Designing an antibody Fv against a Burkholderiales endonuclease

The target is a group I intron-associated PD-(D/E)XK endonuclease from Burkholderiales, or possibly one domain of it. Its site spans strands, loops and helices, and mixes aromatic rings and prolines with charged side chains.

Target sequence: MERDSPCHFKGSASEHVAAAWFLRSDRAVYWPAVQQGAADFIVDLPEGFKRIQVKTATWNRGSPPWEYLQCRTRPTNRYQHYAAHELYDRLVVVCPSFKRLWCIPADQITSSNLCLDGTHPNRKRSVWADYEHSL

Starting binder: VH: EVQLQQSGAELVKPGASVKLSCKASGYTFTRHYMHWVKQRPGRGLEWIGRILPKYGVTKYNEKFKSKATLTVDKPSSTAYMQLSSLTSEDSAVYYCARGNSETLTPFDYWGQGTTLTVSS VL: QAVVTQESALTTSPGETVTLTCRSSTGAVTTSNYANWVQEKPDHLFTGLIGGTSNRFPGVPARFSGSLIGNKAALTITGAQTEDEAIYFCALLYDYDEVFGGGTKLTVL

In silico complex, binder last:
């Protein structure tokens, strides 16, 4: 079953889901020959070529009663000191199991984690709503 | 105007399965948890579990993990609870109850209950 | 595993103040237990009253209030009315699970 696949397929599967989403919108997608940069791929958008970082959102339970959909905003720990806009132009957050996707401009990202939905003591439900799409 | 309309009484045999329904109206179905509660005469209330309709995310009381399955149908604003491998201990009145979308505090509105009788 | 305990029955009179309590077998009830109070009237008519210890749900009369008193959650009815005769359940949150008390039958004479 694809759901029981090794962990390395999770990252690649989400990148392909994000790429397919852009392709269905008639946007060209360009993959790097080797994965050495912070971004996963480039998309030809009306605003120009944009560097795309893909993250998979996960459903987490913090302290009771809070549970929420979350992702990290840096590609790896080695990038922890960079602002998001230094590393990519768009963060595409994919939640395949919930059939949701967010495409967020990097300049809107100021924290190391995003709470995309759910119930969180500090989350405002509408903060990322304008960037949310159906898969 | 919030209403939770539950399905009618069920009479079933031991070993069977049953699927109970709870149709919601008067609010945004996908934004509120739906809880399920069991009431047996003289034994009070037992919390079975909850589901968040937007994402289908569930939490079950461990006692009911192998007994109950919670699902939703978003287009019809209907929550379901399937009870499997029925025994006489499953005879009870079952309620759906709404949780608060902002504070995670249940149980503001309740359905009228569905009586399940498991009998040979 | 936690047991939530309520008085089995209480009697009051119209106009009196009555307090129902909700005790945890695991220790003091705190705001982290998010105490919930529910009213059951005849023919399985359930209505939510209080959530998150003290937050009255919309439409619930102001005479109902929730609090922590000592090591217990409490529901206070200030100026009880004859229509308040009912069974009152509390529920406490443990981790992500709700546990109901046995219910208190309130009689208003």
């Amino acid at each position: 079953m694809e759901r029981d696949s090794p962990c390395h397929f999770k990252g690649s599967a989400s990148e392909h889901v994000a790429a397919a989403w852009f392709l269905r919108s008639d946007r060209a997608v360009y993959w790097p020959a080797v994965q050495q940069g912070a971004a996963d791929f480039i998309v030809d958008l009306p605003e120009g070529f944009k560097r795309i970082q893909v993250k998979t959102a996960t459903w987490n339970r913090g302290s009771p009663p809070w549970e929420y959909l979350q992702c990290r905003t840096r590609p790896t720990n080695r990038y922890q000191h960079y602002a998001a806009h230094e590393l990519y132009d768009r963060l595409v957050v994919v939640c395949p199991s919930f059939k949701r996707l967010w495409c967020i401009p990097a300049d809107q990202i100021t924290s190391s984690n995003l709470c995309l939905d759910g119930t969180h003591p500090n989350r405002k439900r509408s903060v990322w709503a304008d960037y949310e799409h159906s898969l | 105007e919030v209403q939770l309309q539950q399905s009618g009484a069920e009479l079933v045999k031991p070993g069977a399965s049953v699927k109970l329904s709870c149709k919601a109206s008067g609010y945004t179905f996908t934004r509120h948890y739906m809880h399920w509660v069991k009431q047996r005469p003289g034994r009070g209330l037992e919390w079975i579990g909850r589901i968040l309709p937007k994402y289908g995310v569930t939490k079950y009381n461990e006692k009911f993990k192998s007994k109950a399955t919670l699902t939703v149908d978003k287009p019809s604003s209907t929550a379901y609870m399937q009870l499997s491998s029925l025994t006489s201990e499953d005879s009870a009145v079952y309620y759906c109850a709404r949780g608060n979308s902002e504070t995670l505090t249940p149980f503001d509105y309740w359905g009228q209950g569905t009586t399940l009788t498991v009998s040979s | 595993q936690a047991v939530v305990t309520q008085e089995s029955a209480l009697t009051t009179s119209p106009g009196e103040t009555v307090t129902l309590t909700c005790r945890s077998s695991t220790g003091a009830v705190t705001t982290s237990n998010y105490a919930n109070w529910v009213q059951e009237k005849p023919d399985h008519l359930f209505t939510g009253l209080i959530g998150g210890t003290s937050n009255r749900f919309p439409g619930v009369p102001a005479r109902f209030s929730g609090s922590l008193i000592g090591n217990k959650a409490a529901l206070t009815i200030t100026g009880a009315q004859t229509e308040d005769e009912a069974i009152y359940f509390c529920a406490l949150l443990y981790d992500y699970d709700e546990v109901f008390g046995g219910g208190t039958k309130l009689t208003v004479l």

Numbering is sequential along each chain and follows no antibody convention. Every structure and every effect on binding here is a computed prediction, not a measurement. Each variant is built on the template, meaning the best design so far, and compared with it. The starting binder is the first template.

Variant 1. If heavy-chain L52->F + Y55->W is engineered into the binder, the target is predicted to find it a looser partner. In the template, L52 rests on target W59, while Y55 lies against target W59, F98 and D117 and hydrogen-bonds to that aspartate. Both changes add bulk around the same tryptophan, so crowding is possible, but the variant has no reliable modelled pose to show it. Neither change is kept.

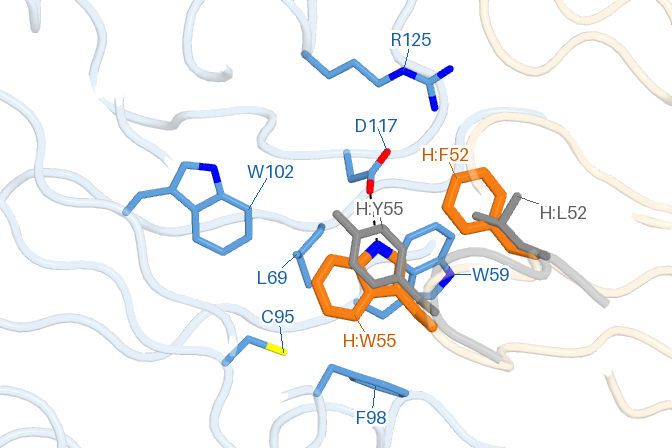
Heavy-chain L52->F + Y55->W near target W59, F98 and D117, with old side chains gray, new ones orange and target residues blue. Only one of the repeated predictions is pictured each time, with dashes for its possible hydrogen bonds; the text follows the consensus of the predictions, so the two can differ.

Variant 2. With heavy-chain K54->H + K59->W, the consequence is that predicted binding worsens greatly. K54 forms a salt bridge with target D117, and K59 lies along target R61. A mostly neutral histidine would weaken the charge pair, and a rigid tryptophan may fit poorly where a flexible lysine sits. The new contacts are uncertain, so the two effects cannot be separated. The template stays.

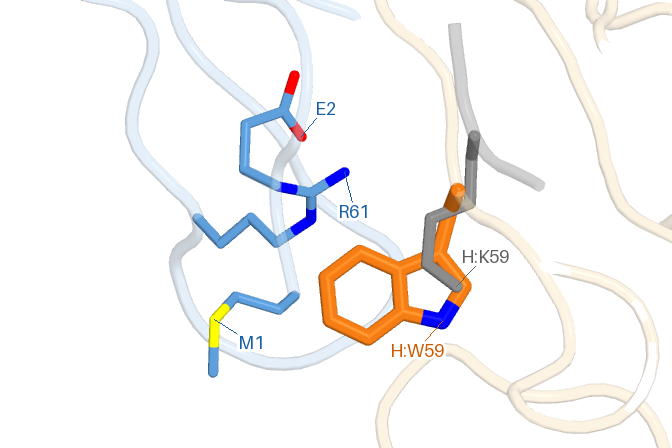
Heavy-chain K59->W with target M1, E2 and R61.

Variant 3. As long as heavy-chain L104->F + light-chain Y34->P is included, the binder is expected to underperform the template. Both original residues touch target P65, and L104 also reaches target W66. Aromatic faces pair well with proline rings, so losing the tyrosine may cost a useful contact, although the larger residue at heavy-chain 104 could also be responsible. No dependable pose settles the question, and the pair is dropped.

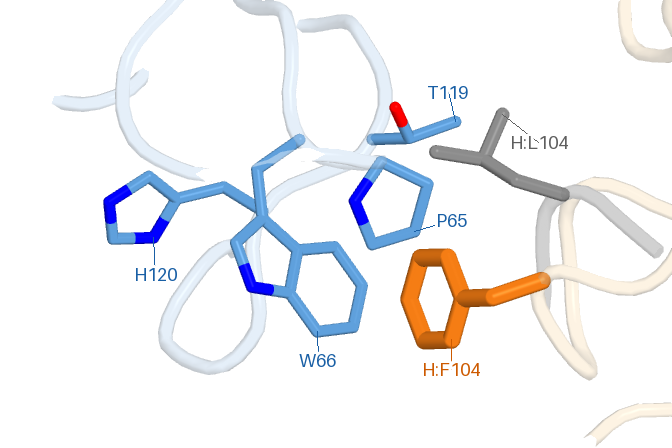
Heavy-chain L104->F with target P65, W66 and T119.

Variant 4. For predicted binding, heavy-chain Y33->K + light-chain D95->I is strongly detrimental. Y33 hydrogen-bonds to target E67 and leans on target T119, whereas D95 only grazes target P64. Lysine might seem a natural partner for glutamate, but it lacks the ring that lets tyrosine cover a surface while holding a polar group in place. That loss is the likelier cause, an inference from the old contacts alone. The template is retained.

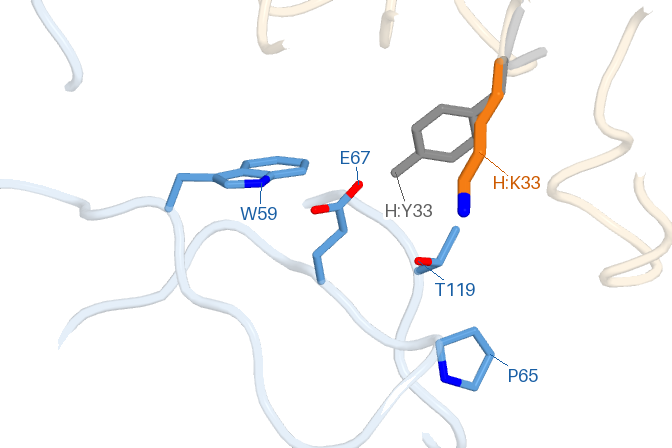
Heavy-chain Y33->K laid onto the template's pose, with target W59, P65, E67 and T119.

Variant 5. The computed verdict on heavy-chain R50->G + L104->T is that binding is much worse. Glycine removes the side chain that forms a salt bridge with target E67, and threonine offers target P65 and W66 less nonpolar surface than leucine does. Leaving the glutamate without its positive partner is a plausible cost, though the variant cannot be placed on the target with confidence. It is set aside.

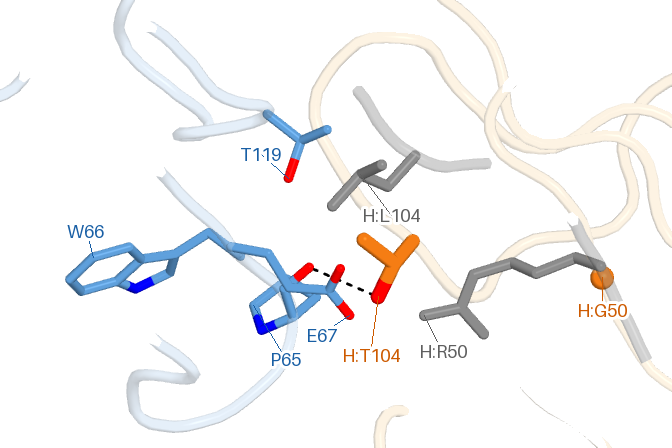
Heavy-chain R50->G + L104->T with target P65, W66 and E67.

Variant 6. If heavy-chain G99->A + L104->A + P106->Q is built in, the target is expected to find the binder a far looser partner. Of these CDR-H3 residues, only L104 touches the target steadily, at P65 and W66. Glycine and proline often set the shape of a loop, so replacing them may matter even without direct contact. With no trustworthy pose, this remains conjecture, and the template stands.

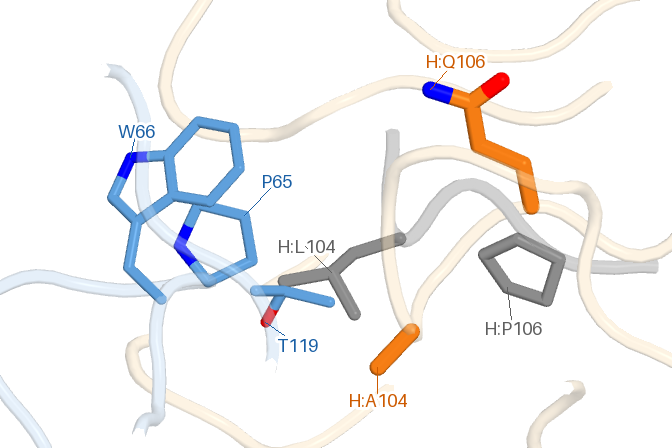
Heavy-chain L104->A + P106->Q laid onto the template's pose, with target P65, W66 and T119.

Variant 7. The changes to consider here are heavy-chain V57->P + L104->G: modelled binding worsens sharply. V57 sits against the rings of target W59 and F98. Proline is also nonpolar, but it restricts the backbone and may distort CDR-H2, while glycine strips away the side chain facing target P65 and W66. The resulting complex is too uncertain to assign blame, and the variant is discarded.

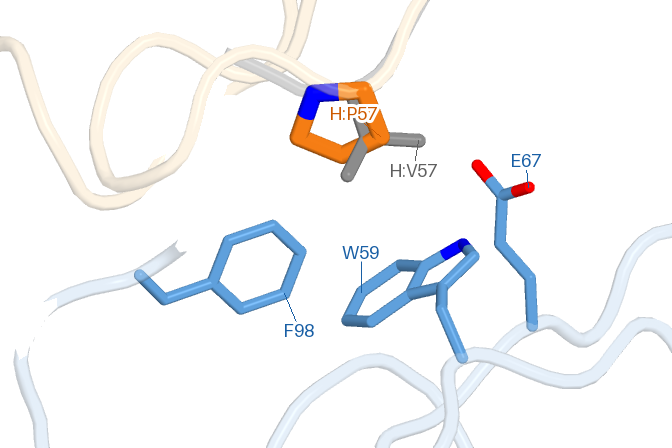
Heavy-chain V57->P laid onto the template's pose, with target W59, E67 and F98.

Variant 8. As long as it carries heavy-chain L52->Y + light-chain Y96->L, the binder is predicted to fall far below the template. Y96 spreads across target R61, P64, P65 and W66 and hydrogen-bonds to the backbone of target G62 and W66. A leucine side chain has neither a flat ring nor a hydrogen-bonding group, which may explain the loss. The new tyrosine near target W59 could contribute too, but no clear pose emerges. The template is unchanged.

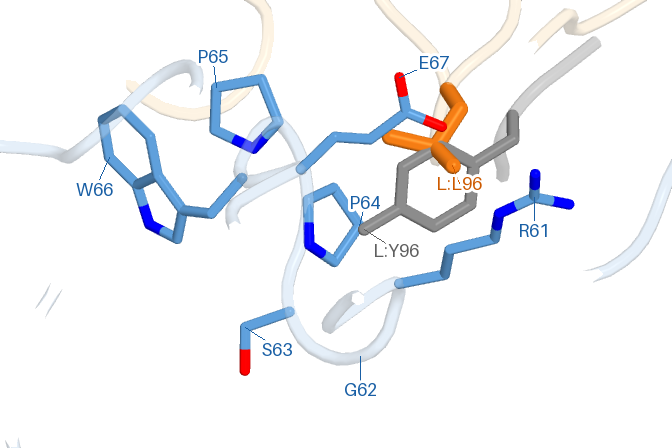
Light-chain Y96->L with the target stretch from R61 to E67.

Variant 9. For binding to the target, heavy-chain T58->A + light-chain Y34->K is computed to be highly detrimental. T58 meets target R61 through a backbone hydrogen bond, which alanine could in principle preserve. Suspicion therefore leans toward trading the ring on target P65 for a flexible, charged lysine, although the new geometry is unresolved. Neither change goes forward.

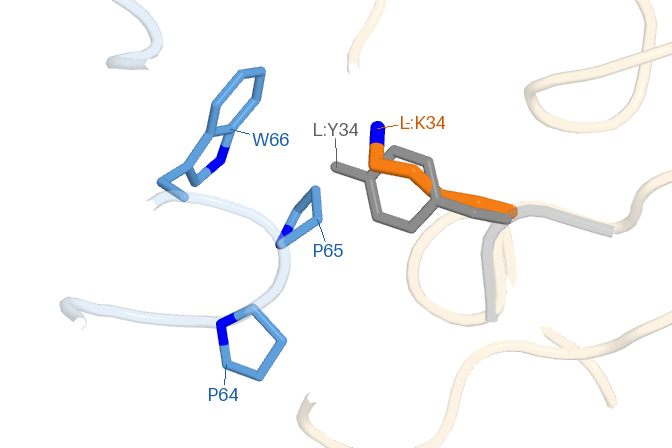
Light-chain Y34->K laid onto the template's pose, with target P64, P65 and W66.

Variant 10. The predicted verdict on heavy-chain L52->F + L104->G is improved binding. F52 keeps the contact with target W59 and extends to target T119, while G104 only brushes target P65 and W66. Elsewhere, target R3 gains a contact with heavy-chain Y60 and backbone hydrogen bonds with heavy-chain K65 and A68. The phenyl ring plausibly fills space that leucine leaves open. Each change also appears in a losing pair, in variants 1 and 7, so accompanying changes matter, and L104 is evidently dispensable in this setting. This variant becomes the template.

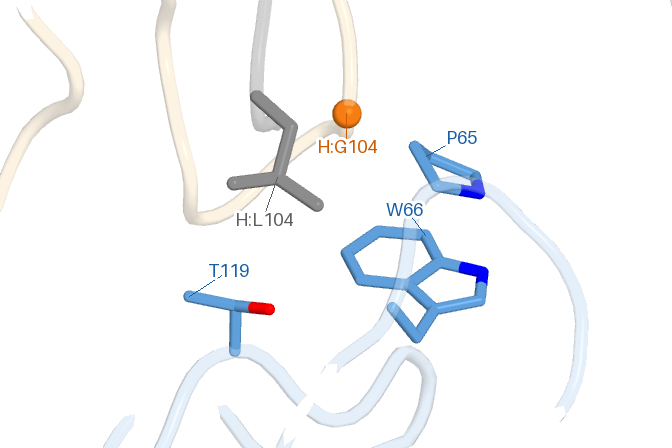
Heavy-chain L104->G with target P65, W66 and T119.

Variant 11. If heavy-chain R31->Y + V57->Y is introduced, the target is predicted to find the binder a much looser partner. In the current template, R31 forms a salt bridge with target D117 and hydrogen-bonds to the backbone of target G118, while V57 touches target W59. One tyrosine removes the charge pair, and the other may be too large for the valine's place. No credible pose distinguishes these explanations, and the template stays.

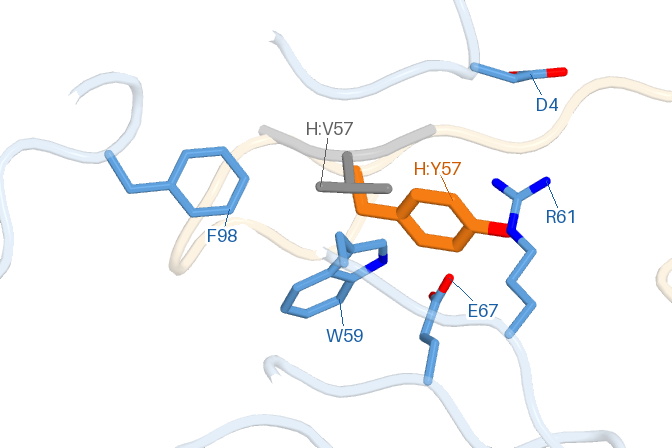
Heavy-chain V57->Y laid onto the template's pose, with target W59, R61 and F98.

Variant 12. With heavy-chain K54->Y + light-chain L93->N + light-chain Y96->H, the consequence is that computed binding improves. Position 54 exchanges its salt bridge with target D117 for a hydrogen bond to target R125. N93 only skims target P64, where leucine contacts both P64 and P65. H96 loses target W66 but still lies against target R61, P64 and P65 and bonds to the backbone of G62, suggesting that a smaller polar ring can do much of tyrosine's work. Heavy-chain Y33 gains hydrogen bonds to target T119 and the P65 backbone, light-chain Y34 gains contact with target P64, and the contacts with target R3 disappear. No single change can claim the gain, and all three enter the template.

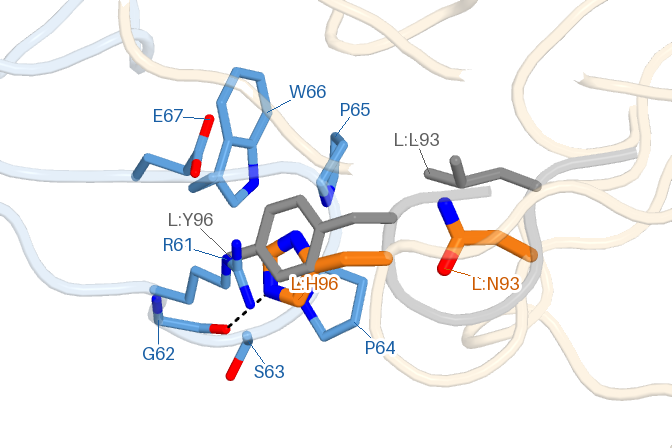
Light-chain L93->N + Y96->H with target R61, G62, P64, P65 and W66.

Variant 13. As long as heavy-chain S101->M + light-chain D95->E is present, the binder is expected to trail the template by a wide margin. S101 rests on target T119, and D95 lightly touches target P64. The variant adopts a different pose, with M101 against target Y79 and Y82 and E95 making no lasting contact. The nonpolar methionine may favor that aromatic patch, but a new hydrophobic contact need not make a better interface. Both changes are dropped.

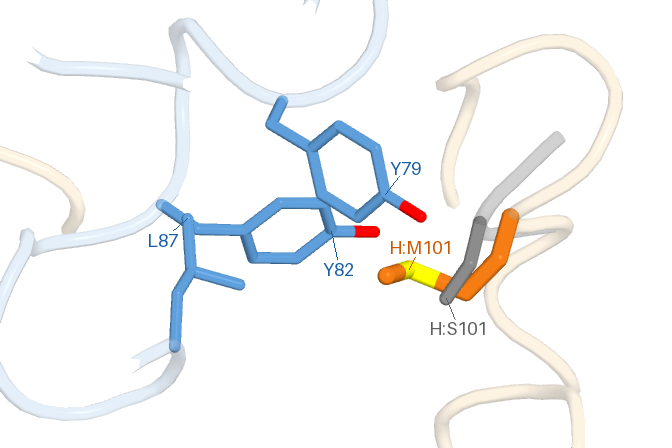
Heavy-chain S101->M with target Y79, Y82 and L87, the template laid onto the variant's pose.

Variant 14. For modelled binding, heavy-chain R31->K + light-chain Y34->D is severely detrimental. R31 pairs with target D117, and lysine keeps its charge but not its broad hydrogen-bonding group. Y34 now covers target P64 and P65 and bonds to the P64 backbone, a role for which aspartate seems too short and polar. The variant's own contacts cannot be read reliably, and the template holds.

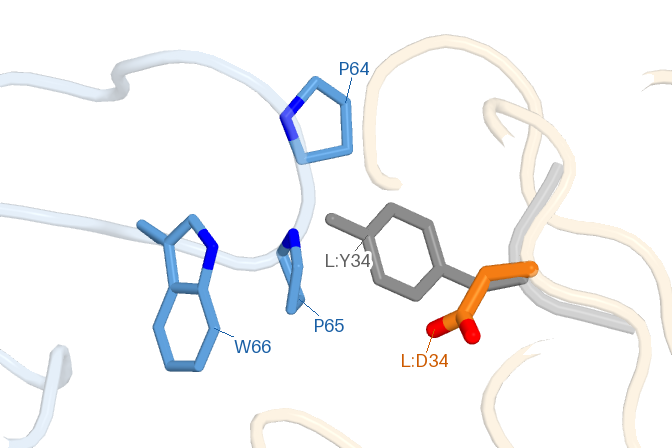
Light-chain Y34->D laid onto the template's pose, with target P64, P65 and W66.

Variant 15. The verdict on heavy-chain S101->Q + E102->R is that predicted binding is far worse. S101 contacts target T119, while E102 only just reaches target P121. So slight a contact explains little, and the variant has no well-defined pose. One possibility is that reversing the charge at 102 is unfavorable near a target segment carrying K124 and R125. The pair is not kept.

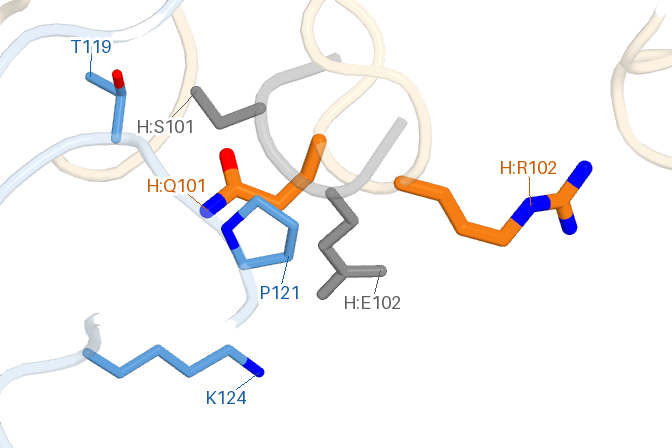
Heavy-chain S101->Q + E102->R with target T119, P121 and K124.

Variant 16. If heavy-chain Y55->W + S101->Q is engineered in, the target is predicted to find the binder a tighter partner. W55 keeps the contacts with target W59, F98 and D117 and trades target L69 for R100. Its indole NH can replace the tyrosine hydroxyl as a donor, and the hydrogen bond to D117 persists. Q101 stays against target T119 and adds a hydrogen bond to it. Heavy-chain V57 regains target F98, light-chain N93 settles onto target P64, heavy-chain Y33 shifts its packing from target E67 to P65, and light-chain Y34 leaves P65. Since Q101 is accepted here, E102->R becomes the likelier liability in variant 15. F52 and W55 together lose in variant 1, so their value appears to depend on the surrounding residues. Both changes are carried forward.

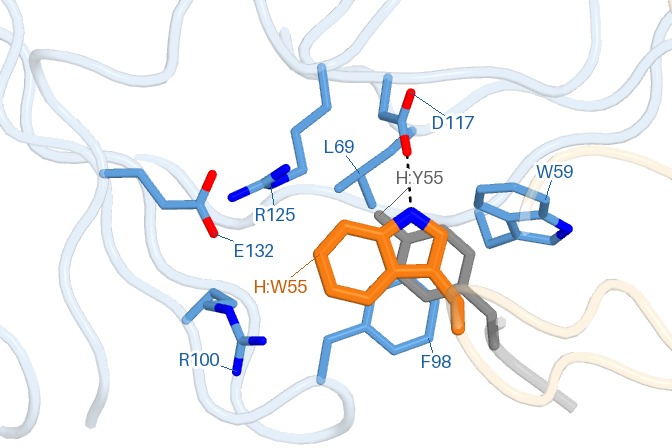
Heavy-chain Y55->W with target W59, L69, F98, R100 and D117.

Variant 17. The changes to consider here are heavy-chain R50->Y + heavy-chain Y54->Q + light-chain H96->V: expected binding worsens greatly. They remove the salt bridge to target E67, the ring that lies against and hydrogen-bonds to target R125, and the ring that meets target R61, G62, P64 and P65. Any of these losses could matter, and no firm pose separates them. The template remains.

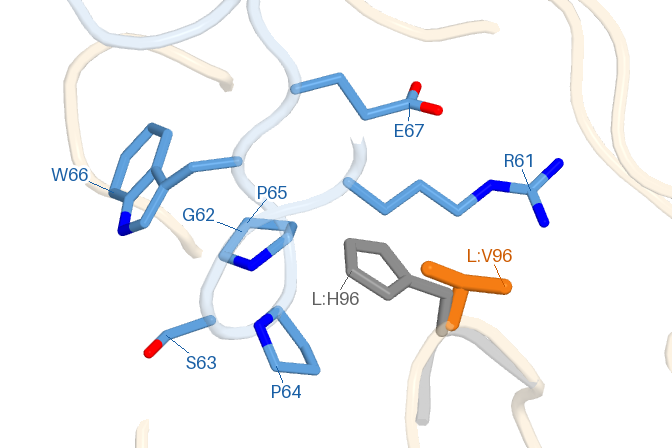
Light-chain H96->V laid onto the template's pose, with target R61, G62, P64 and P65.

The best design overall is variant 16, predicted to bind far better than the starting binder and with a confidently modelled interface. It carries heavy-chain L52->F + K54->Y + Y55->W + S101->Q + L104->G and light-chain L93->N + Y96->H.

Final binder: VH: EVQLQQSGAELVKPGASVKLSCKASGYTFTRHYMHWVKQRPGRGLEWIGRIFPYWGVTKYNEKFKSKATLTVDKPSSTAYMQLSSLTSEDSAVYYCARGNQETGTPFDYWGQGTTLTVSS VL: QAVVTQESALTTSPGETVTLTCRSSTGAVTTSNYANWVQEKPDHLFTGLIGGTSNRFPGVPARFSGSLIGNKAALTITGAQTEDEAIYFCALNYDHDEVFGGGTKLTVL

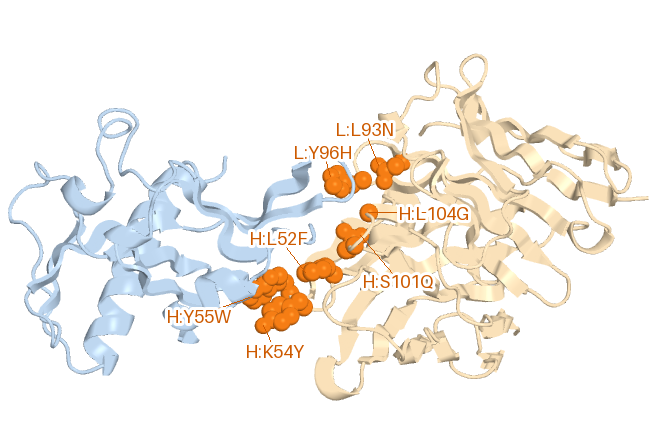
The whole final complex, with the target pale blue, the binder pale orange and side chains that differ from the start as orange spheres.

What does this target want? Because the changes come in groups, the preferences at single positions are inferences. The predictions favor aromatic and nonpolar cover for target W59 and F98, supplied by heavy-chain F52, W55 and a compact V57. Around that patch they favor heavy-chain R31 and R50 opposite target D117 and E67, with side chains that both pack and hydrogen-bond nearby: heavy-chain Y33 among target P65, E67 and T119, heavy-chain Q101 at target T119, and heavy-chain Y54 at target R125. Along target R61 to P65, they favor polar rings at light-chain 34 and 96, while heavy-chain 104 can be as small as glycine.

The predictions disfavor combinations that replace either of those arginines or remove the rings at heavy-chain 33, light-chain 34 or light-chain 96. On the heavy chain, they also argue for caution with proline or tyrosine at 57, tryptophan at 59, methionine at 101, arginine at 102, and replacement of G99 and P106.